Q: An isoleucine on one of the target's strands has several binder side chains gathered around it. What are the two proteins?

A: The target is the probable chemoreceptor glutamine deamidase CheD from Magnetococcales, possibly just one domain of it, and its partner is a 73-residue minibinder. All structures and effects here come from a structure prediction model and may not match real binding.

Q: These are the sequences, beginning with the target: MEYVWLDPGELYIGAGAEVHTVLGSCVSVIFYHPRSRLGAMCHGKRATRNCAHPASGIKICRDMGDYVSCVMPFLLASFTARGIARQELEVKLFGGAMMFGSASPALDLPGFTVGKRNVDTAMSFVRANHLHLTASDVGGPWARQLIFTTATGEIRLRRIRASEQELSNLDAGQGAGGRNHAF

And the starting binder, our first baseline: MTVSEIIEEYDNDDSFTLGGLSLSLYVDDDDEDAYWEIDDDILSPKFRDKDTGDVHSILKFNLKTESIWLKKL

Here is the predicted structure of the unmutated complex.
């Protein structure tokens, strides 16, 4: 069993791993194929980006894993290129913490908070691609510790109440440096 | 056909199709190059800063195990 830690903007696709991360306003999207036990997990920081590259095909740039709108098509294509039908996939979505009672969420971006925009973008992709969302735990004032075991498809999730500063540190990848660190 | 043979058909900034999946590299900044590299059975897109020569290695596609891990330097 391989131990894999995902920092913000990283991703994993494979079998035989235990994949770990901690989420603030970022989201993890998990794709799992039960029959083959092939799994994928990302750690997206932002919903979308504006860029000049053509819209056709899968574009790999240095920041692909940072954007939900970029990383989710890549993950899906990695399964379909292996001949796996999207109807056979289980999709799971976690993260998207929102600041609570300390700052106006409306001041961040159109569509309110970074966390909400990340979640909404992931959900829109799930709907547009007719994917089967089998679990989600999103929003709220919670940091989330997340462990995905590819051999079984098991998800272990722990919500942690977090301050605005702690959520900001997680989004920057600073609070995740201590892998065994609870909030 | 090996992945090395496929890559030989492309230069920097090229795209190719692998198993029906169209893949291409994109660079926003004139100060970077992007290219595919194969070492043993590891296919990786690489992003090199033209001024410093620093290389960001963002994916490891292990063609034997079919695992992919995006890691930032």
């Amino acid at each position: 069993m391989e131990y894999v830690w995902l920092d913000p903007g990283e991703l994993y696709i494979g079998a035989g791993a235990e994949v770990h991360t901690v989420l603030g306003s970022c989201v993890s999207v998990i794709f799992y194929h039960p029959r083959s036990r092939l799994g994928a997990m990302c750690h997206g920081k932002r919903a979308t980006r504006n860029c000049a590259h053509p819209a056709s095909g899968i574009k790999i740039c240095r920041d692909m894993g940072d954007y939900v709108s970029c990383v989710m098509p890549f993950l899906l294509a990695s399964f379909t290129a292996r001949g796996i039908a999207r109807q056979e996939l289980e999709v799971k979505l976690f993260g998207g913490a929102m600041m609570f009672g300390s700052a106006s969420p409306a001041l961040d971006l159109p569509g309110f908070t970074v966390g909400k925009r990340n979640v909404d973008t992931a959900m829109s992709f799930v709907r547009a691609n007719h994917l089967h969302l089998t679990a989600s735990d999103v929003g709220g004032p919670w940091a989330r510790q997340l462990i995905f075991t590819t051999a079984t498809g098991e998800i272990r999730l722990r919500r942690i109440r977090a301050s605005e500063q702690e959520l900001s540190n997680l989004d920057a990848g600073q609070g995740a440096g201590g892998r065994n660190h609870a909030f | 056909m090996t992945v090395s043979e496929i890559i030989e058909e492309y230069d920097n900034d090229d795209s190719f199709t692998l198993g029906g999946l169209s893949l291409s590299l994109y660079v926003d900044d004139d100060d970077e190059d992007a290219y595919w590299e194969i070492d043993d059975d590891i296919l990786s897109p690489k992003f090199r800063d033209k001024d410093t020569g620093d290389v960001h290695s963002i994916l490891k596609f292990n063609l034997k195990t079919e695992s992919i891990w995006l890691k930032k330097l």

How do they meet?

A: The isoleucine is target Ile60. The binder's second strand pairs with the backbone there and at target Ile58, while its sixth strand pairs with target Leu11 and Ile13. Between them, binder side chains reach target Arg62 and a helix bearing Phe74 and Ala77.

Q: What does p.Leu23Phe + p.Leu25Pro + p.Phe61Tyr do to the binder?

A: The predicted effect is negative, and the model cannot place the variant with confidence. In the baseline, Leu23 rests on target Ile58 and Leu25 on target Ile60, while Phe61 has no consistent partner. Proline lacks a backbone NH and may distort the pairing strand, though it is not tested alone.

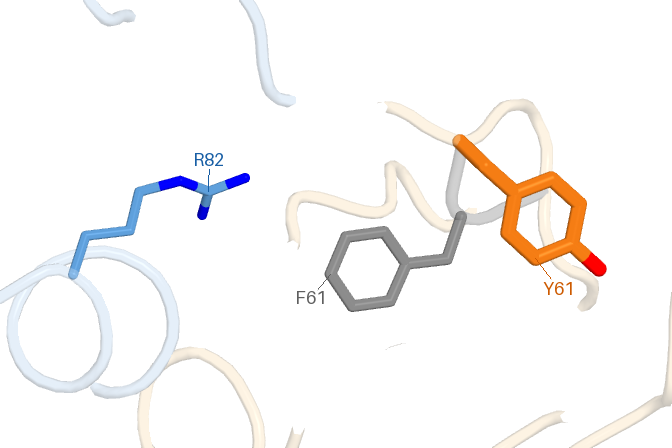
Binder p.Phe61Tyr near target Arg82, overlaid on the earlier pose, with the old side chain gray, the new one orange and target residues blue. Throughout, dashed lines are the polar contacts of just the one model drawn; the discussion ignores those that don't recur across predictions.

Q: And p.Glu32Asp + p.Phe47Glu + p.Glu66Gln?

A: This is predicted to weaken binding, again without a reliable pose. Baseline Glu32 forms a salt bridge with target Arg62, Phe47 lies against target Cys61 and Arg62, and Glu66 has a backbone hydrogen bond to target Arg82. A shorter acid and a lost aromatic ring could both loosen the hold on that first arginine.

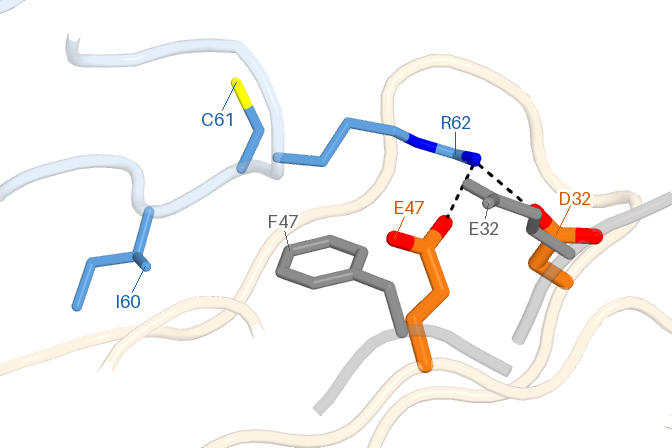
Binder p.Phe47Glu and p.Glu32Asp with target Ile60, Cys61 and Arg62.

Q: How does p.Leu23Ala + p.Tyr26Pro + p.Glu66Ile fare?

A: It is less likely to bind, by the model, and its position is uncertain. Baseline Tyr26 touches target His53 and shares a backbone hydrogen bond with target Ile60. Proline could disrupt that pairing, and Ala23 offers less surface to target Ile58.

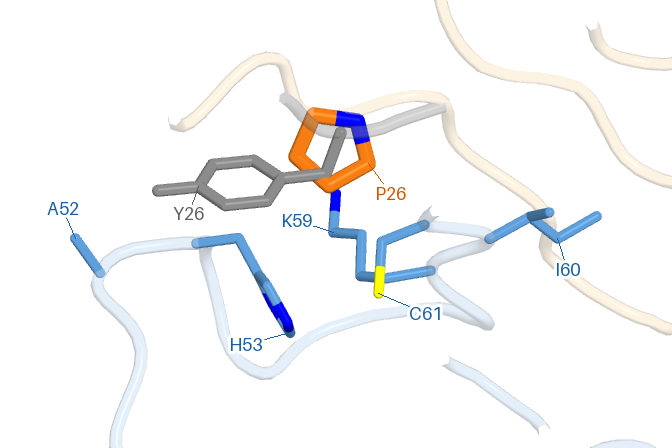
Binder p.Tyr26Pro, overlaid on the earlier pose, with target His53, Lys59 and Ile60.

Q: What about p.Leu25Phe + p.Tyr26Asn + p.Glu66Asp?

A: The trial is predicted to be harmless but no improvement, so the baseline stands. Phe25 only grazes target Ile60, where leucine sat firmly. Asn26 trades target His53 for Lys59 and keeps the backbone bond, suggesting the ring is dispensable here. Asp66 forms a salt bridge with target Arg82.

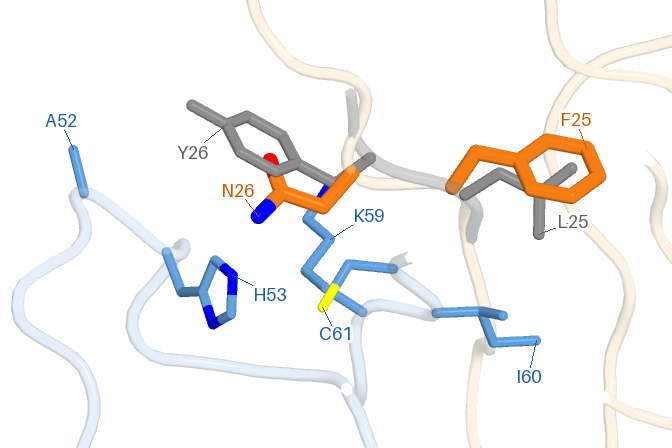
Binder p.Tyr26Asn and p.Leu25Phe with target His53, Lys59 and Ile60.

Q: Next is p.Leu59Ile + p.Phe61Val + p.Lys72Glu.

A: The predicted effect is neutral, and nothing is carried forward. Ile59 keeps leucine's contacts with target Ile60 and Phe74 and adds Leu11 and Met64, all hydrophobic. Val61 just brushes target Ile13. Position 72 loses its salt bridge with target Asp66, so gains and losses may cancel.

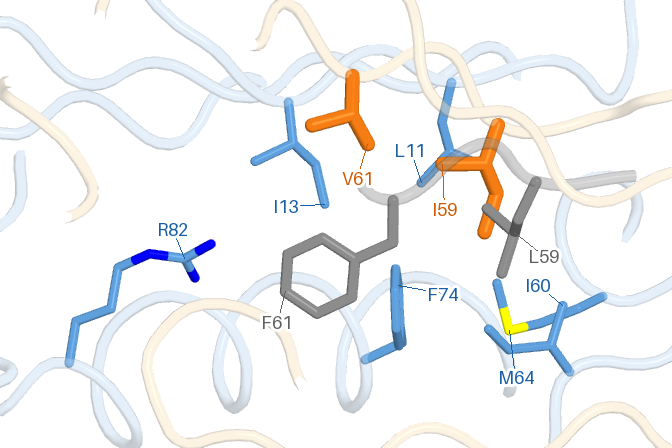
Binder p.Leu59Ile and p.Phe61Val with target Leu11, Ile13, Ile60, Met64 and Phe74.

Q: What follows from p.Gly19Glu + p.Leu21Met + p.Leu70Gln?

A: Predicted binding is about the same, so the baseline stays. Glu19 gains a salt bridge with target Arg82, and Met21 spreads from target Ala77 to Phe74, Ser78 and Ala81. Gln70 keeps leucine's contacts and adds a hydrogen bond to the backbone of target Gly9. Binder Leu23 loses target Ile58, however, and the added contacts bring no net benefit.

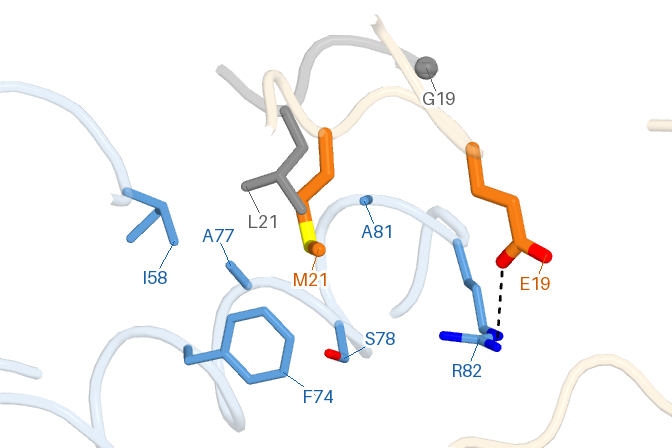
Binder p.Leu21Met and p.Gly19Glu with target Phe74, Ala77, Ser78, Ala81 and Arg82.

Q: And p.Asn12Gly + p.Ile58Gln + p.Trp69Val?

A: The predicted effect is strongly positive, and this becomes the baseline. Position 12 has no lasting target contact before or after. Gln58 has only slight contact with target Arg62, which isoleucine pressed against. Val69 keeps target Tyr12 but gives up Val4. Meanwhile, binder Lys71 gains a salt bridge with target Glu10 and a hydrogen bond to the backbone of target Trp5. Valine suits strands, and its smaller size may let this one settle, but no single mutation can take the credit.

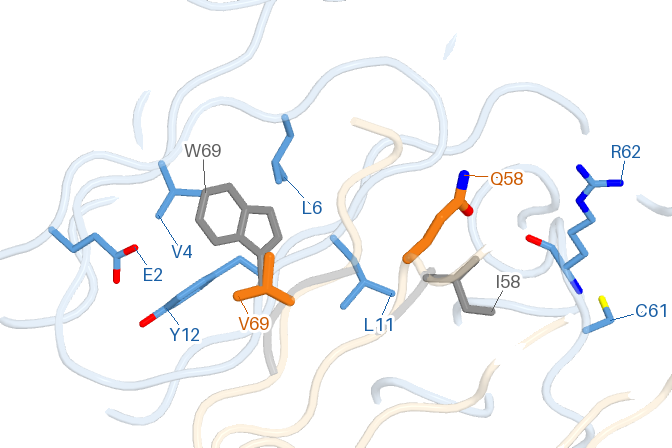
Binder p.Trp69Val and p.Ile58Gln with target Val4, Tyr12 and Arg62.

Q: From there, what does p.Ser22Leu + p.Ser24Thr + p.Gln58Val do?

A: It is predicted to weaken binding sharply. Leu22 and Thr24 preserve the backbone pairing, though position 24 loses its hydrogen bond to target Lys59. Val58 restores hydrophobic contact with target Arg62, and binder Leu59 reaches target Met64. These modest shifts do not explain so large a drop.

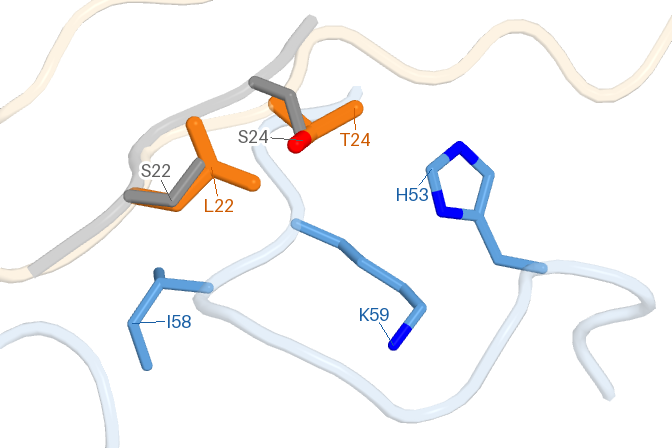
Binder p.Ser24Thr and p.Ser22Leu with target His53, Ile58 and Lys59.

Q: How about p.Ser22Trp + p.Tyr26Glu + p.Phe47Tyr?

A: The combination is predicted to be harmful. Glu26 adds a salt bridge with target Lys59, and Tyr47 a hydrogen bond to the backbone of target Ile60. But Trp22 loses serine's backbone bond with target Ile58 and hardly meets the target. Strand pairing may be worth more than the new polar contacts.

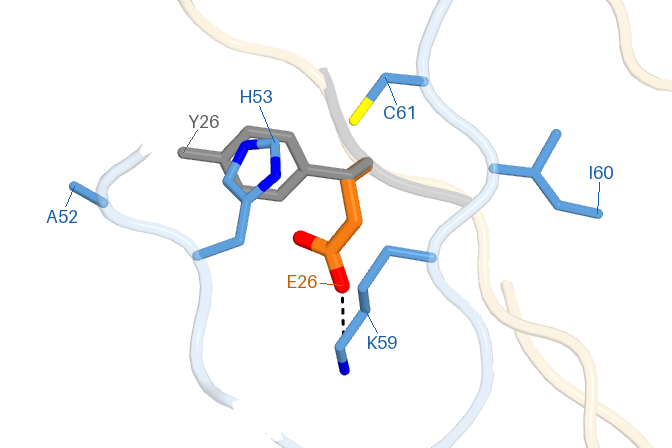
Binder p.Tyr26Glu with target His53, Lys59, Ile60 and Cys61.

Q: What happens with p.Ser24Val + p.Glu32Ser + p.Leu70Ile?

A: This variant is far less likely to bind, by the model. Val24 keeps the backbone pairing but leans on target Lys59 without serine's hydrogen bond. Ile70 matches leucine's contacts with target Glu10 and Leu11. The clearest loss is the salt bridge to target Arg62, as Ser32 is short and uncharged.

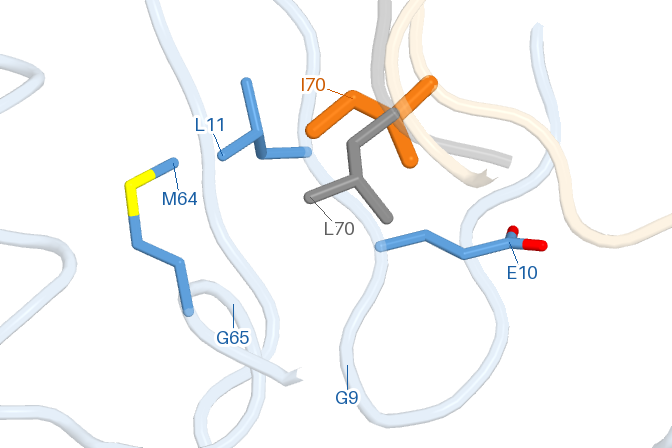
Binder p.Leu70Ile with target Gly9, Glu10 and Leu11.

Q: And p.Leu25Tyr + p.Glu32Met + p.Phe47Val?

A: The predicted effect is strongly negative. Tyr25 keeps target Ile60 and adds Cys61, but Met32, Val47 and binder His56 all let go of target Arg62. Binder Asp28 also loses its salt bridge with target Arg49, and binder Phe61 its contact with target Phe74. Stripping both charge and aromatic cover from target Arg62 is a plausible cause.

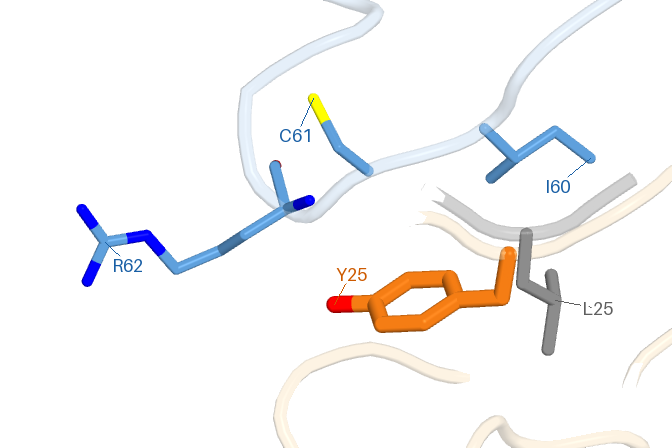
Binder p.Leu25Tyr with target Ile60, Cys61 and Arg62.

Q: What of p.Ser24Arg + p.Leu25Arg + p.Ser67Gln?

A: The model predicts weaker binding. Arg24 stays paired but loses the hydrogen bond to target Lys59, and Arg25 makes little contact with target Ile60. Positive charges probably suit this already basic stretch poorly. Gln67 gains contacts with target Glu2 and Tyr12, and binder Asp49 replaces Glu32 in bridging to target Arg62, without rescuing the design.

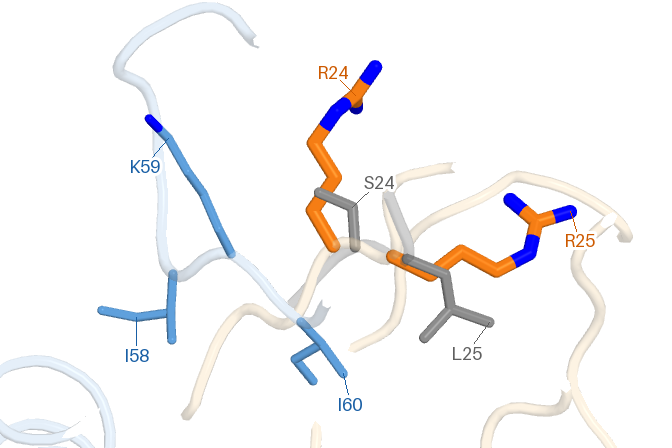
Binder p.Ser24Arg and p.Leu25Arg with target Ile58, Lys59 and Ile60.

Q: Next comes p.Leu21Trp + p.Leu25Phe + p.Lys72Ala.

A: It is predicted to be very harmful. Trp21 covers more of the target helix but leaves target Ile58, and Phe25 again only skims target Ile60. Ala72 loses the salt bridge with target Asp66. Binder Ser24 also unpairs from target Ile58, and Asp28 parts from target Arg49. Since Phe25 was tolerated earlier, the added bulk of Trp21 may be displacing the strand.

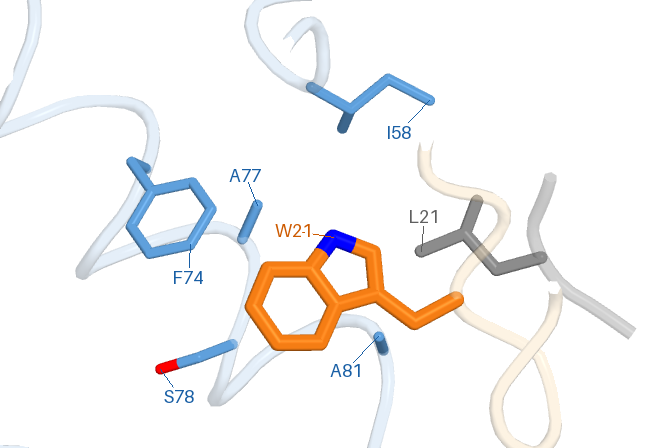
Binder p.Leu21Trp, with the old binder overlaid on the new pose, beside target Ile58, Phe74, Ala77 and Ala81.

Q: What does p.Glu32Arg + p.Glu66Gln + p.Leu73Phe bring?

A: A large weakening of binding is predicted. Gln66 keeps the backbone bond to target Arg82, and position 73 stays clear of the target. Arg32 replaces a salt bridge with a like charge beside target Arg62, making repulsion the likeliest explanation.

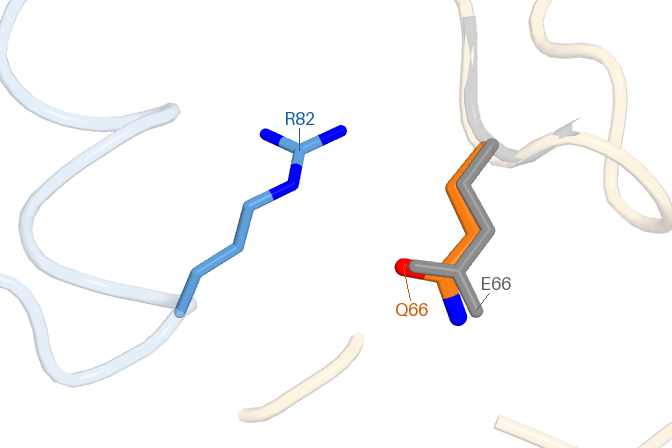
Binder p.Glu66Gln with target Arg82.

Q: And p.Ser22Leu + p.Ser24Thr + p.Pro45Ala?

A: This is predicted to strengthen binding and becomes the baseline. Leu22 and Thr24 keep the pairing, without the hydrogen bond to target Lys59, and Ala45 gives up proline's faint touch on target Ile60. Binder Glu32 now lies against target Arg62, and Ser57 hydrogen-bonds to that arginine's backbone, while Tyr26 leaves target His53 and His56 leaves the arginine.

The same mutations at 22 and 24 did badly alongside p.Gln58Val, so the difference lies in keeping Gln58, introducing Ala45, or both. Removing proline may relax the binder's fourth strand.

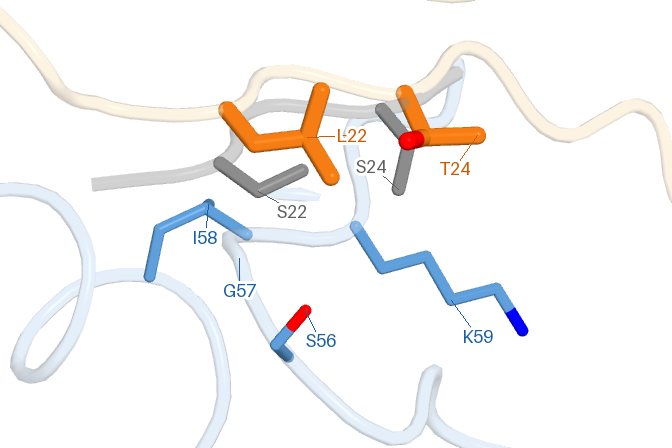
Binder p.Ser24Thr and p.Ser22Leu with target Gly57, Ile58 and Lys59.

Q: How does p.Leu23Phe + p.Leu70Glu + p.Leu73Val compare?

A: By the model, it is much less likely to bind. Phe23 extends from target Ile60 to Ile58, Phe74, Ala77 and Ala81. Glu70 retains the contacts with target Leu11, and position 73 still has no partner. Yet binder Asp28 loses target Arg49, and Ser57 loses target Arg62. The larger ring may shift the binder, or Glu70 may sit badly near target Glu10.

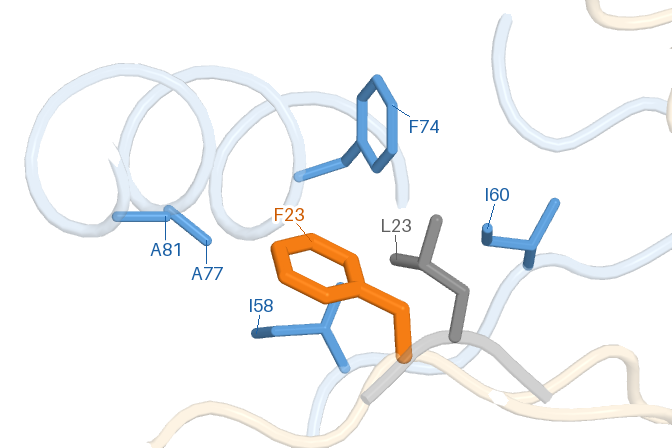
Binder p.Leu23Phe with target Ile58, Ile60, Phe74, Ala77 and Ala81.

Q: Which design is best overall?

A: The one carrying p.Asn12Gly + p.Ser22Leu + p.Ser24Thr + p.Pro45Ala + p.Ile58Gln + p.Trp69Val. It is far more likely to bind than the start, by the model, and its predicted interface is confident.

Its sequence is: MTVSEIIEEYDGDDSFTLGGLLLTLYVDDDDEDAYWEIDDDILSAKFRDKDTGDVHSQLKFNLKTESIVLKKL

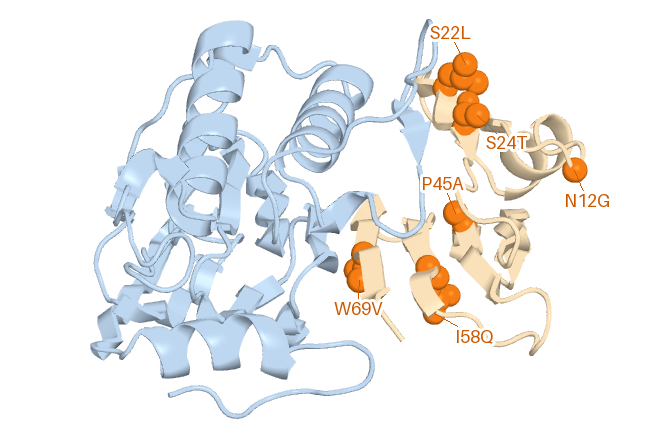
The final complex, with the target pale blue, the binder pale orange and side chains that differ from the start as orange spheres.

Q: So what does this target want from a binder?

A: The predictions favor backbone pairing along two edges: binder positions 22, 24 and 26 with target Ile58 and Ile60, and binder 68 and 70 with target Ile13 and Leu11. Between them, they favor moderate hydrophobic side chains, such as the binder's leucines at 21, 23, 25 and 59, joined by Trp36 to cover target Ile60 and its neighbors.

Around target Arg62, they favor glutamate at binder 32 and phenylalanine at 47, since every trial replacing either did worse. Binder Asp28 and Lys72 complement target Arg49 and Asp66, although an early trial tolerated losing the lysine. The best design also has a polar Gln58 and a compact Val69.

Because mutations came in groups, the warnings are inferences. The predictions disfavor proline in the pairing strand, large rings at binder 21 to 23, and positive charge facing target Lys59 or Arg62. Extra side-chain contacts seldom appear to repay a loss of strand pairing or of the hold on that arginine.